# Single-residue replacements in a minibinder against a DUF4878 domain-containing protein

The starting design was a helical minibinder of 87 residues, set against a DUF4878 domain-containing protein from Carbonactinospora thermoautotrophica. All structures and binding outcomes described here were computed, and none was measured in an assay.

Target sequence: MFRGGRQAVTLAVCGLAVAACGGAPGEAKGEKGVRDAVTAFARALVDDDPKAACDQLTDNAKRNAMATFHADTCEKAMERLAASLHDSTRKQAEDVPIAQVKIDGGNASVVFATKFIGEQDFDLKRVDGRWLLDDID

Starting binder sequence: DPIADRFARQFERVFGREELERYGLTAEKLRELYERSAEDPEFRERLYRYLARLSPALYRYFRFLMRNSLQEEEERFLRDHLGRELA

Structure prediction before any mutation:
């Protein structure tokens, strides 16, 4: 009935694998995954990392962003979005003002306490085991 | 007004001067449209409908920048007025 020995061996193996398993933002199933997806997106914009920003979007959101920002790639659209952000929005990205997270199966929404990027909420979908932003318009 | 100036510059960066000139959207016109849209919600809605018929791309980007700029206007207003009331 000694659990410590088995847990220690299991933890040692999982510990080595866990150290290598940082995961992509949004992989957690619950509220944490949804928050991580939104935070990673916001961080990518202010860090001028359009590839990371696009990686957090569904194909639908990429297409909509390209249409909105008159761009022929998602990365160019995200460059244009980031360039249009004012200083207070960039500061918000350090602590995104999420007031509520609602999850319904593979769909989620985030409601902001104050508008973020001019929007009161973002919509997300779970795609291939990961929360992605689906509507940031 | 620095917000209106940034609005016009960002619009030009995305569409380019040549395309904007085809629509008569000089920097001065864009600043004027921004300022009037910020002060007059009914004008803003009429302008949105007009832009959507003219060019969906112009409409989408104008609406995005408008929302973002109005957020900045609101934040500045609150900062200025709440700060003065506390002082």
């Amino acid at each position: 009935m000694f659990r410590g020995g088995r847990q220690a061996v299991t933890l040692a193996v999982c510990g080595l694998a866990v150290a290598a398993c940082g995961g992509a933002p949004g992989e957690a199933k619950g509220e944490k995954g949804v928050r991580d997806a939104v935070t990673a997106f916001a961080r990518a914009l202010v860090d001028d990392d359009p590839k990371a920003a696009c990686d957090q979007l569904t194909d639908n959101a990429k297409r909509n962003a390209m249409a909105t920002f008159h761009a022929d790639t998602c990365e160019k659209a995200m460059e244009r979005l980031a360039a249009s952000l004012h200083d207070s929005t960039r500061k918000q990205a350090e602590d995104v003002p999420i007031a509520q997270v609602k999850i319904d199966g593979g769909n989620a929404s985030v409601v902001f306490a104050t508008k973020f990027i001019g929007e009161q909420d973002f919509d997300l979908k779970r795609v291939d085991g990961r929360w992605l932003l689906d509507d940031i318009d | 007004d620095p917000i209106a100036d940034r609005f016009a510059r960002q619009f030009e960066r995305v569409f380019g001067r040549e395309e904007l000139e085809r629509y008569g959207l000089t920097a001065e016109k864009l600043r004027e449209l921004y300022e009037r849209s910020a002060e007059d919600p009914e004008f803003r809605e009429r302008l949105y409908r007009y832009l959507a018929r003219l060019s969906p791309a112009l409409y989408r980007y104008f609406r995005f920048l408008m929302r973002n700029s109005l957020q900045e206007e609101e934040e500045r207003f609150l900062r200025d007025h709440l700060g003065r009331e506390l002082a």

The binder sat on the target mainly through helix 5. Its Tyr61 and Phe64 lay against target Phe69, with Phe64 also reaching Leu81 and Ile117. Binder Arg67 formed salt bridges with target Glu119 and Asp137, while Gln71, Glu72 and Glu75 met a polar stretch including target His86, Ser88 and Gln92. From helices 1 and 2, binder Gln10 met target Ser84, Val14 met Arg80, and Phe15 and Glu19 met His70.

Each step made one replacement in the parent, the best design up to that point, and was compared with it.

## Step 1. E19R

E19R pushed predicted binding downward. Binder Glu19, in helix 2, had hydrogen-bonded to target His70, whereas the arginine variant could not be placed reliably on the target. A long, positive side chain may be a poorer partner for the histidine than a carboxylate. The parent was kept.

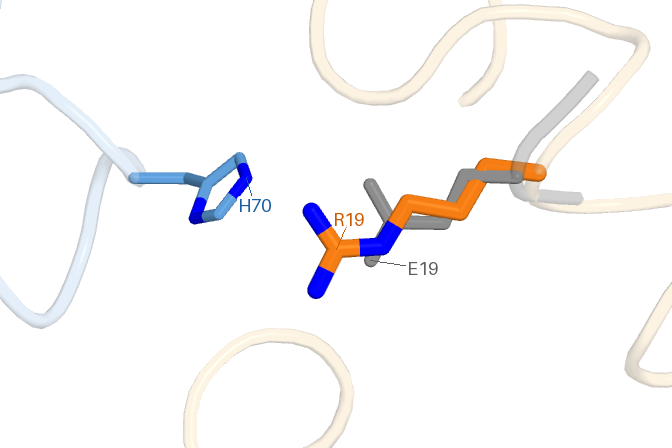
E19R beside target His70, with the old side chain gray, the new one orange and target residues blue. The close-ups each come from a single predicted structure, whose polar contacts are dashed; a bond that most other predictions lack is treated as absent in the text.

## Step 2. Y61W

Under Y61W, modelled binding was worse. Binder Tyr61, in helix 5, had rested against target Phe69, but tryptophan yielded no dependable arrangement of the complex. Although still aromatic, the larger indole may not fit the same space. Tyr61 was retained.

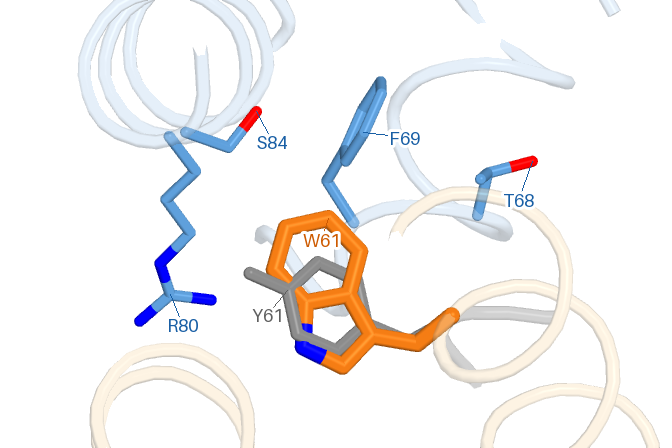
Y61W with target Thr68, Phe69, Arg80 and Ser84.

## Step 3. E73D

E73D left the binder predicted to hold the target much as before. Neither acid at this helix 5 position made a lasting contact with the target, so shortening the side chain probably disturbed little. The replacement was not carried forward.

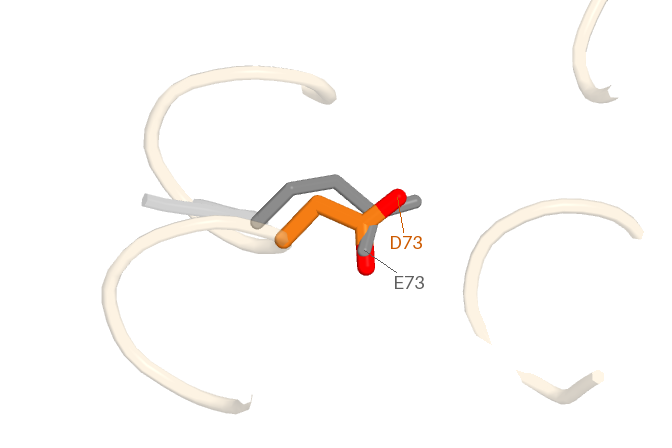
E73D, with no target residue near enough to be drawn.

## Step 4. F64I

The binder was changed by F64I, and predicted binding was impaired. Binder Phe64 had spanned a hydrophobic patch of target Phe69, Leu81 and Ile117. With isoleucine, the binding mode became uncertain. The smaller, branched side chain presumably could not cover the patch as a flat ring did, and Phe64 stayed.

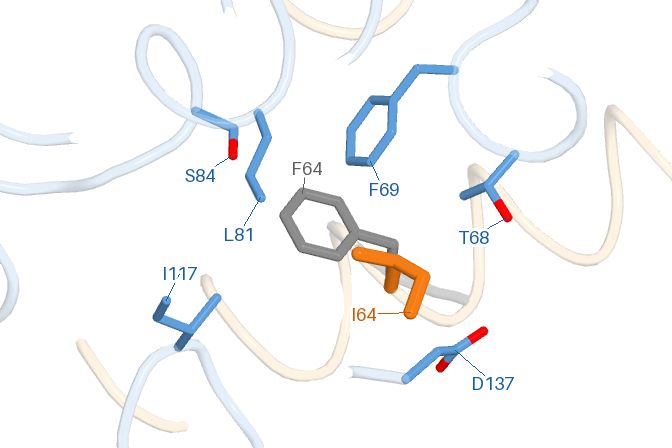
F64I among target Thr68, Phe69, Leu81, Ser84, Ile117 and Asp137.

## Step 5. N68S

Relative to the parent, N68S was predicted to bind about the same. Binder Asn68, in helix 5, had only grazed target Ser84, Leu85, His86, Thr89, Ile117 and Gly118, and serine brushed just His86 and Gly118. Binder Ala57 gained contact with target His70, while Gln10 lost hold of Ser84. A smaller polar residue thus seemed tolerable, but it was not adopted.

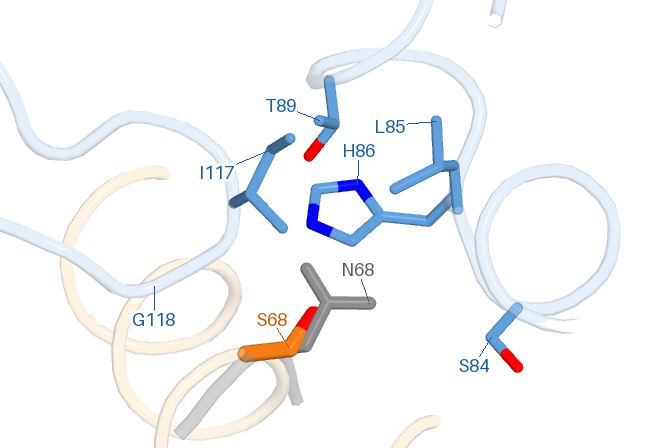
N68S near target Ser84, Leu85, His86, Thr89, Ile117 and Gly118.

## Step 6. G83A

G83A moved computed binding in neither direction. Alanine generally suits a helix better than glycine, but neither residue engaged the target steadily from this position late in helix 5. The parent was unchanged.

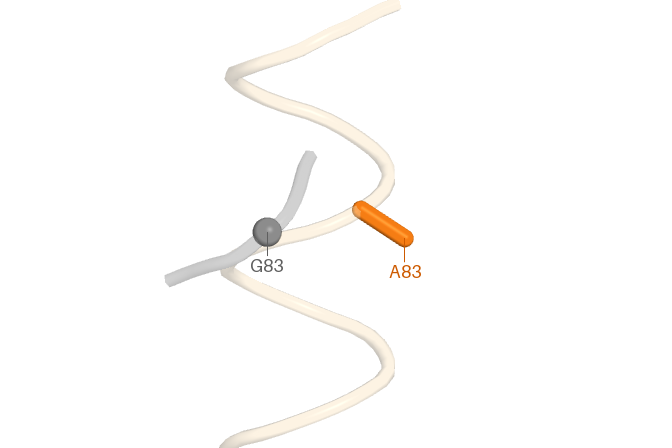
G83A, with no target residue within drawing range.

## Step 7. Q10L

Under Q10L, predicted binding was better. Binder Gln10, in helix 1, had leaned on target Ser84 and hydrogen-bonded to its backbone. Leucine kept the contact without the bond, and binder Arg6 gained hydrogen bonds to the backbone of target Ala83 and Leu85. A nonpolar, helix-favoring residue may have seated helix 1 better here. This variant became the parent.

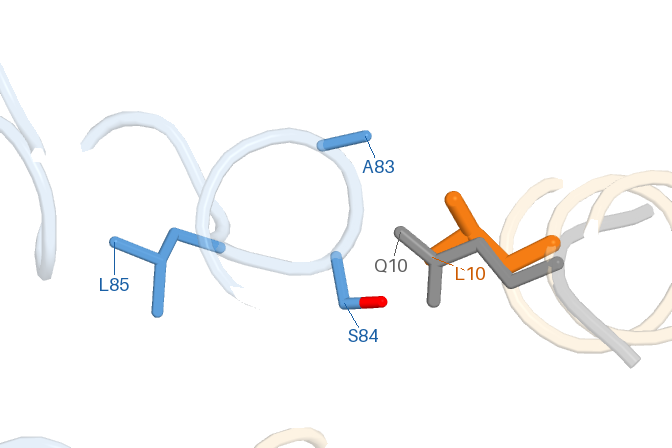
Q10L beside target Ala83, Ser84 and Leu85.

## Step 8. R6H

With R6H, the binder was expected to hold on about as tightly as before. Binder Arg6 had hydrogen-bonded to target His86 and the backbone of Ala83 and Leu85, while histidine only lay against His86. Binder Glu72 shifted its hydrogen bond from target His86 to Ser88. The arginine's bonds were apparently dispensable, although the parent was kept.

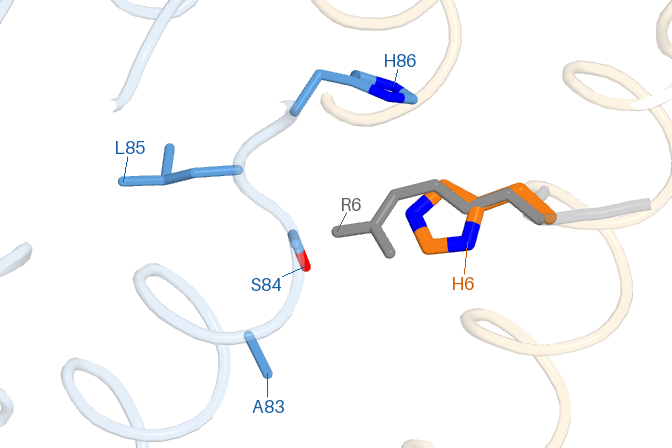
R6H with target Ala83, Ser84, Leu85 and His86.

## Step 9. A38R

A38R was introduced, and predicted binding declined. Neither residue at this helix 3 position had persistent contact with the target, and the only interface change was that binder Arg6 no longer lay against target His86. The contacts did not readily explain the decline. Ala38 was retained.

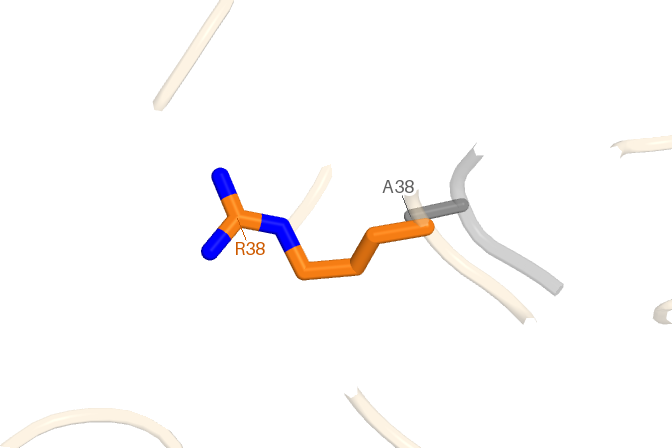
A38R, too far from the target for any of its residues to be drawn.

## Step 10. S69G

Compared with the parent, S69G had similar modelled binding. Glycine removed the hydrogen bond from binder Ser69, in helix 5, to target His86. Binder Arg6 also lost its bond to His86, and Tyr61 its bond to target Ser84. In exchange, Arg6 bonded to the Ser84 backbone and binder Val14 met target His70. These shifts may have cancelled out, and Ser69 stayed.

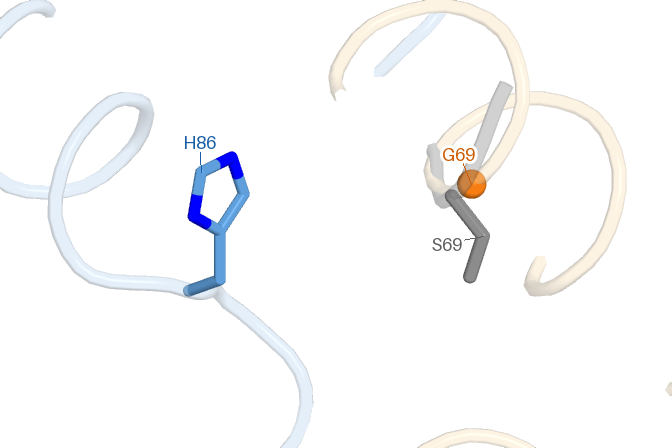
S69G next to target His86.

## Step 11. L65Q

L65Q pushed predicted binding upward. Binder Leu65, in helix 5, had scarcely reached target Ser84, whereas glutamine hydrogen-bonded to it. Binder Arg6 and Asn68 gained bonds to the Ser84 backbone, and Val14 met target His70. Binder Tyr61 lost its bond to Ser84, Phe64 its contact there, and Glu72 its bond to target His86. An amide probably suited the serine hydroxyl better than a hydrocarbon did. The new parent carried Q10L and L65Q.

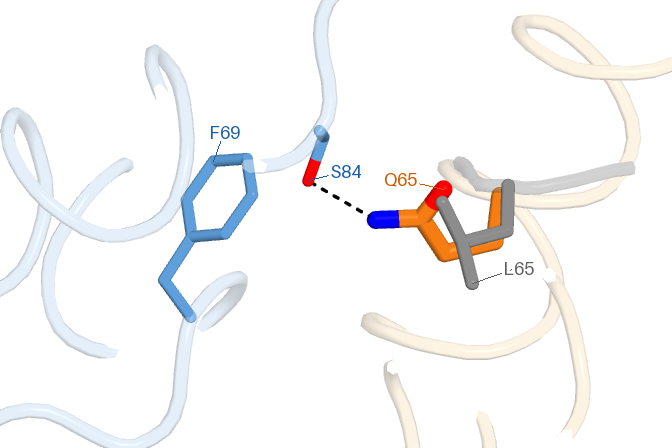
L65Q with target Phe69 and Ser84.

## Step 12. A57M

Under A57M, computed binding was weaker. Binder Ala57, in helix 5, and the methionine replacing it both rested against target His70. The added bulk brought no new partner and may have crowded the histidine, although the contacts did not establish this. The replacement was dropped.

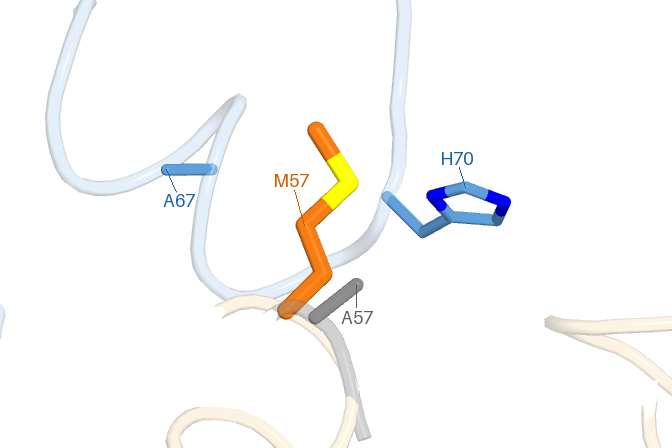
A57M near target Ala67 and His70.

## Step 13. E72D

With E72D, the binder was predicted to hold the target far less tightly. Binder Glu72 had lain against target His86 and hydrogen-bonded to Ser88. Aspartate stayed against His86 and bonded to it instead, while binder Ala57 lost contact with target His70. Since the charge was unchanged, shorter reach or aspartate's weaker helix preference may have been responsible. Glu72 was kept.

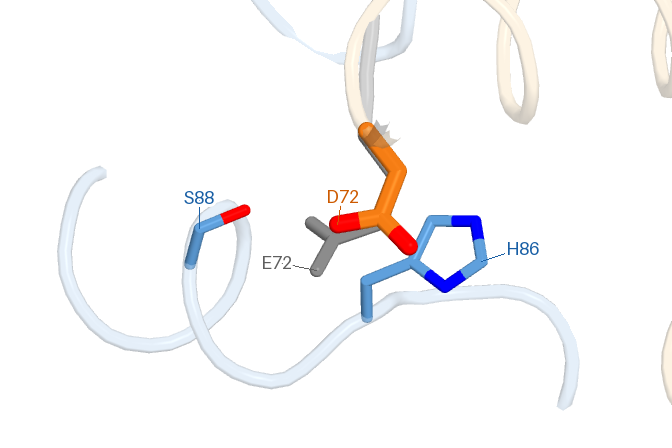
E72D beside target His86 and Ser88.

## Step 14. L10N

The binder was changed by L10N, and a large loss of predicted binding followed. Asparagine still touched target Ser84, but binder Arg6 lost its bonds to the backbone of target Ala83, Ser84 and Leu85. Binder Tyr61 and Glu72 regained bonds to target Ser84 and His86, respectively. Given step 8, the Arg6 losses were unlikely to be the whole cause. Leucine had now outperformed both amides, suggesting a preference for a nonpolar helix former, and it remained.

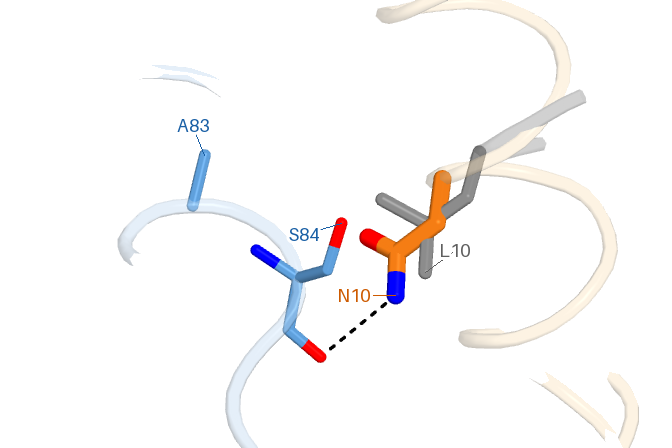
L10N with target Ala83 and Ser84.

## Step 15. R13D

Relative to the parent, R13D was predicted to bind better. Binder Arg13, in helix 1, had skimmed target Arg80 and Ala83. Aspartate only brushed Arg80, and binder Leu10 lost contact with target Ser84. No new bond explained the gain, but exchanging a positive charge for a negative one near Arg80 plausibly relieved repulsion. R13D joined Q10L and L65Q in the parent.

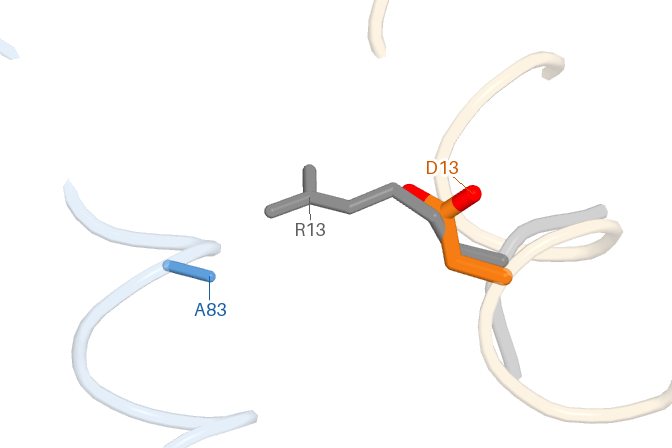
R13D near target Ala83.

## Step 16. R67Y

R67Y drove modelled binding sharply downward. Binder Arg67, in helix 5, had formed salt bridges with target Glu119 and Asp137, and the tyrosine variant found no well-defined position on the target. A neutral ring cannot balance these carboxylates, which probably accounted for the loss. Arg67 was retained.

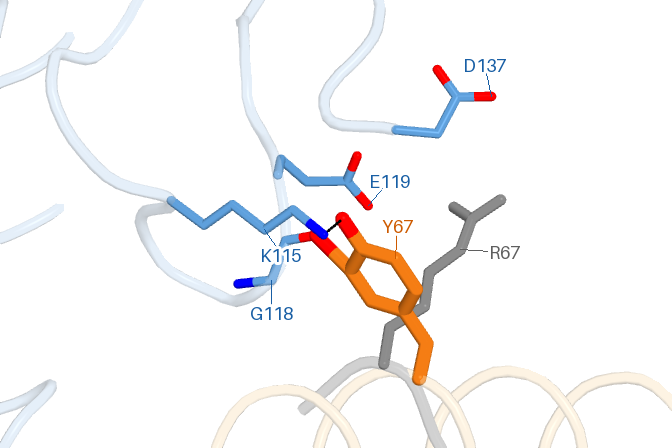
R67Y among target Lys115, Gly118, Glu119 and Asp137.

## Step 17. R6H

Under R6H, now made in a parent that also carried L65Q and R13D, predicted binding was better. Binder Arg6 had touched target Ser84 and His86 and bonded to the backbone of Ala83, Ser84 and Leu85. Histidine kept the Ser84 backbone bond and the His86 contact. Binder Leu10 returned to Ser84, and Asp13 gained a salt bridge and, through its backbone, a hydrogen bond with target Arg80.

The shorter residue may have let helix 1 settle so that Asp13 could pair, an option absent in step 8, although L65Q could also have contributed to the difference. This variant became the parent.

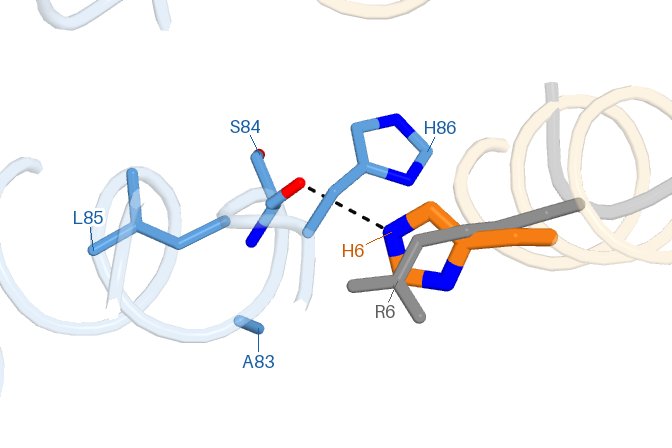
R6H beside target Ala83, Ser84, Leu85 and His86.

## Step 18. N68R

With N68R, the binder was expected to hold the target much more weakly. Binder Asn68 had hydrogen-bonded to the backbone of target Ser84, whereas arginine left the complex without a credible binding mode. Serine had been tolerated in the starting design, so excess size or positive charge seemed a likelier cause than the missing amide. The parent was kept.

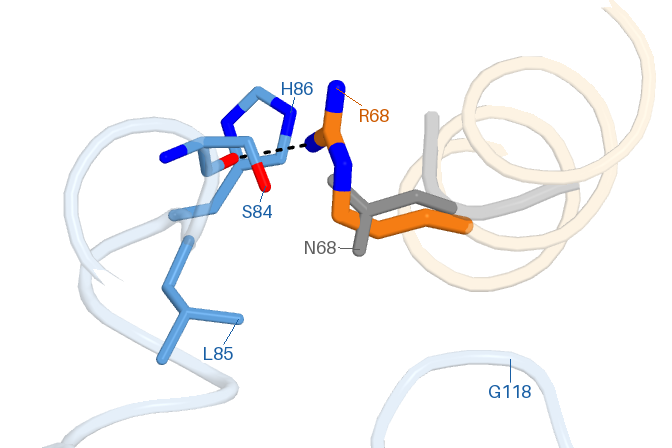
N68R near target Ser84, Leu85, His86 and Gly118.

## Final design and the target's preferences

The best design was that of step 17, carrying R6H, Q10L, R13D and L65Q. Its predicted binding was far better than that of the starting design, and its interface was modelled with confidence.

Final binder sequence: DPIADHFARLFEDVFGREELERYGLTAEKLRELYERSAEDPEFRERLYRYLARLSPALYRYFRFQMRNSLQEEEERFLRDHLGRELA

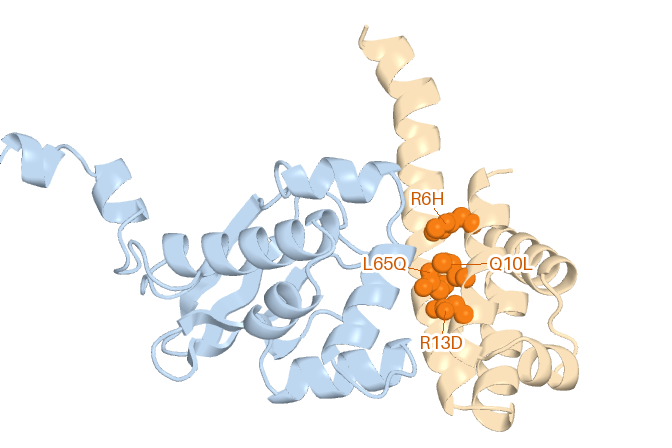
The final complex, with the target pale blue, the binder pale orange and the side chains that differ from the start as orange spheres.

The predictions favored a helix 5 that matched each part of the target in both chemistry and size. Binder Tyr61 and Phe64 covered the hydrophobic patch around target Phe69, and positively charged Arg67 paired with target Glu119 and Asp137. Along the polar stretch, binder Gln65 and a compact residue at position 68 suited target Ser84, while full-length Glu72 spanned His86 and Ser88. Binder Gln71 bonded to target Gln92 and the backbone of Lys115 and Gly118, but was never varied.

In helix 1, the predictions favored nonpolar Leu10 beside target Ser84, acidic Asp13 facing target Arg80 and, with Asp13 and Gln65 present, His6 against target His86.

They disfavored greater bulk at binder positions 57, 61 and 68, isoleucine at 64, loss of the charge at 67, shortening of Glu72, asparagine at 10, and arginine at 19 or 38. Conservative replacements away from the interface, at binder positions 73 and 83, offered no predicted gain.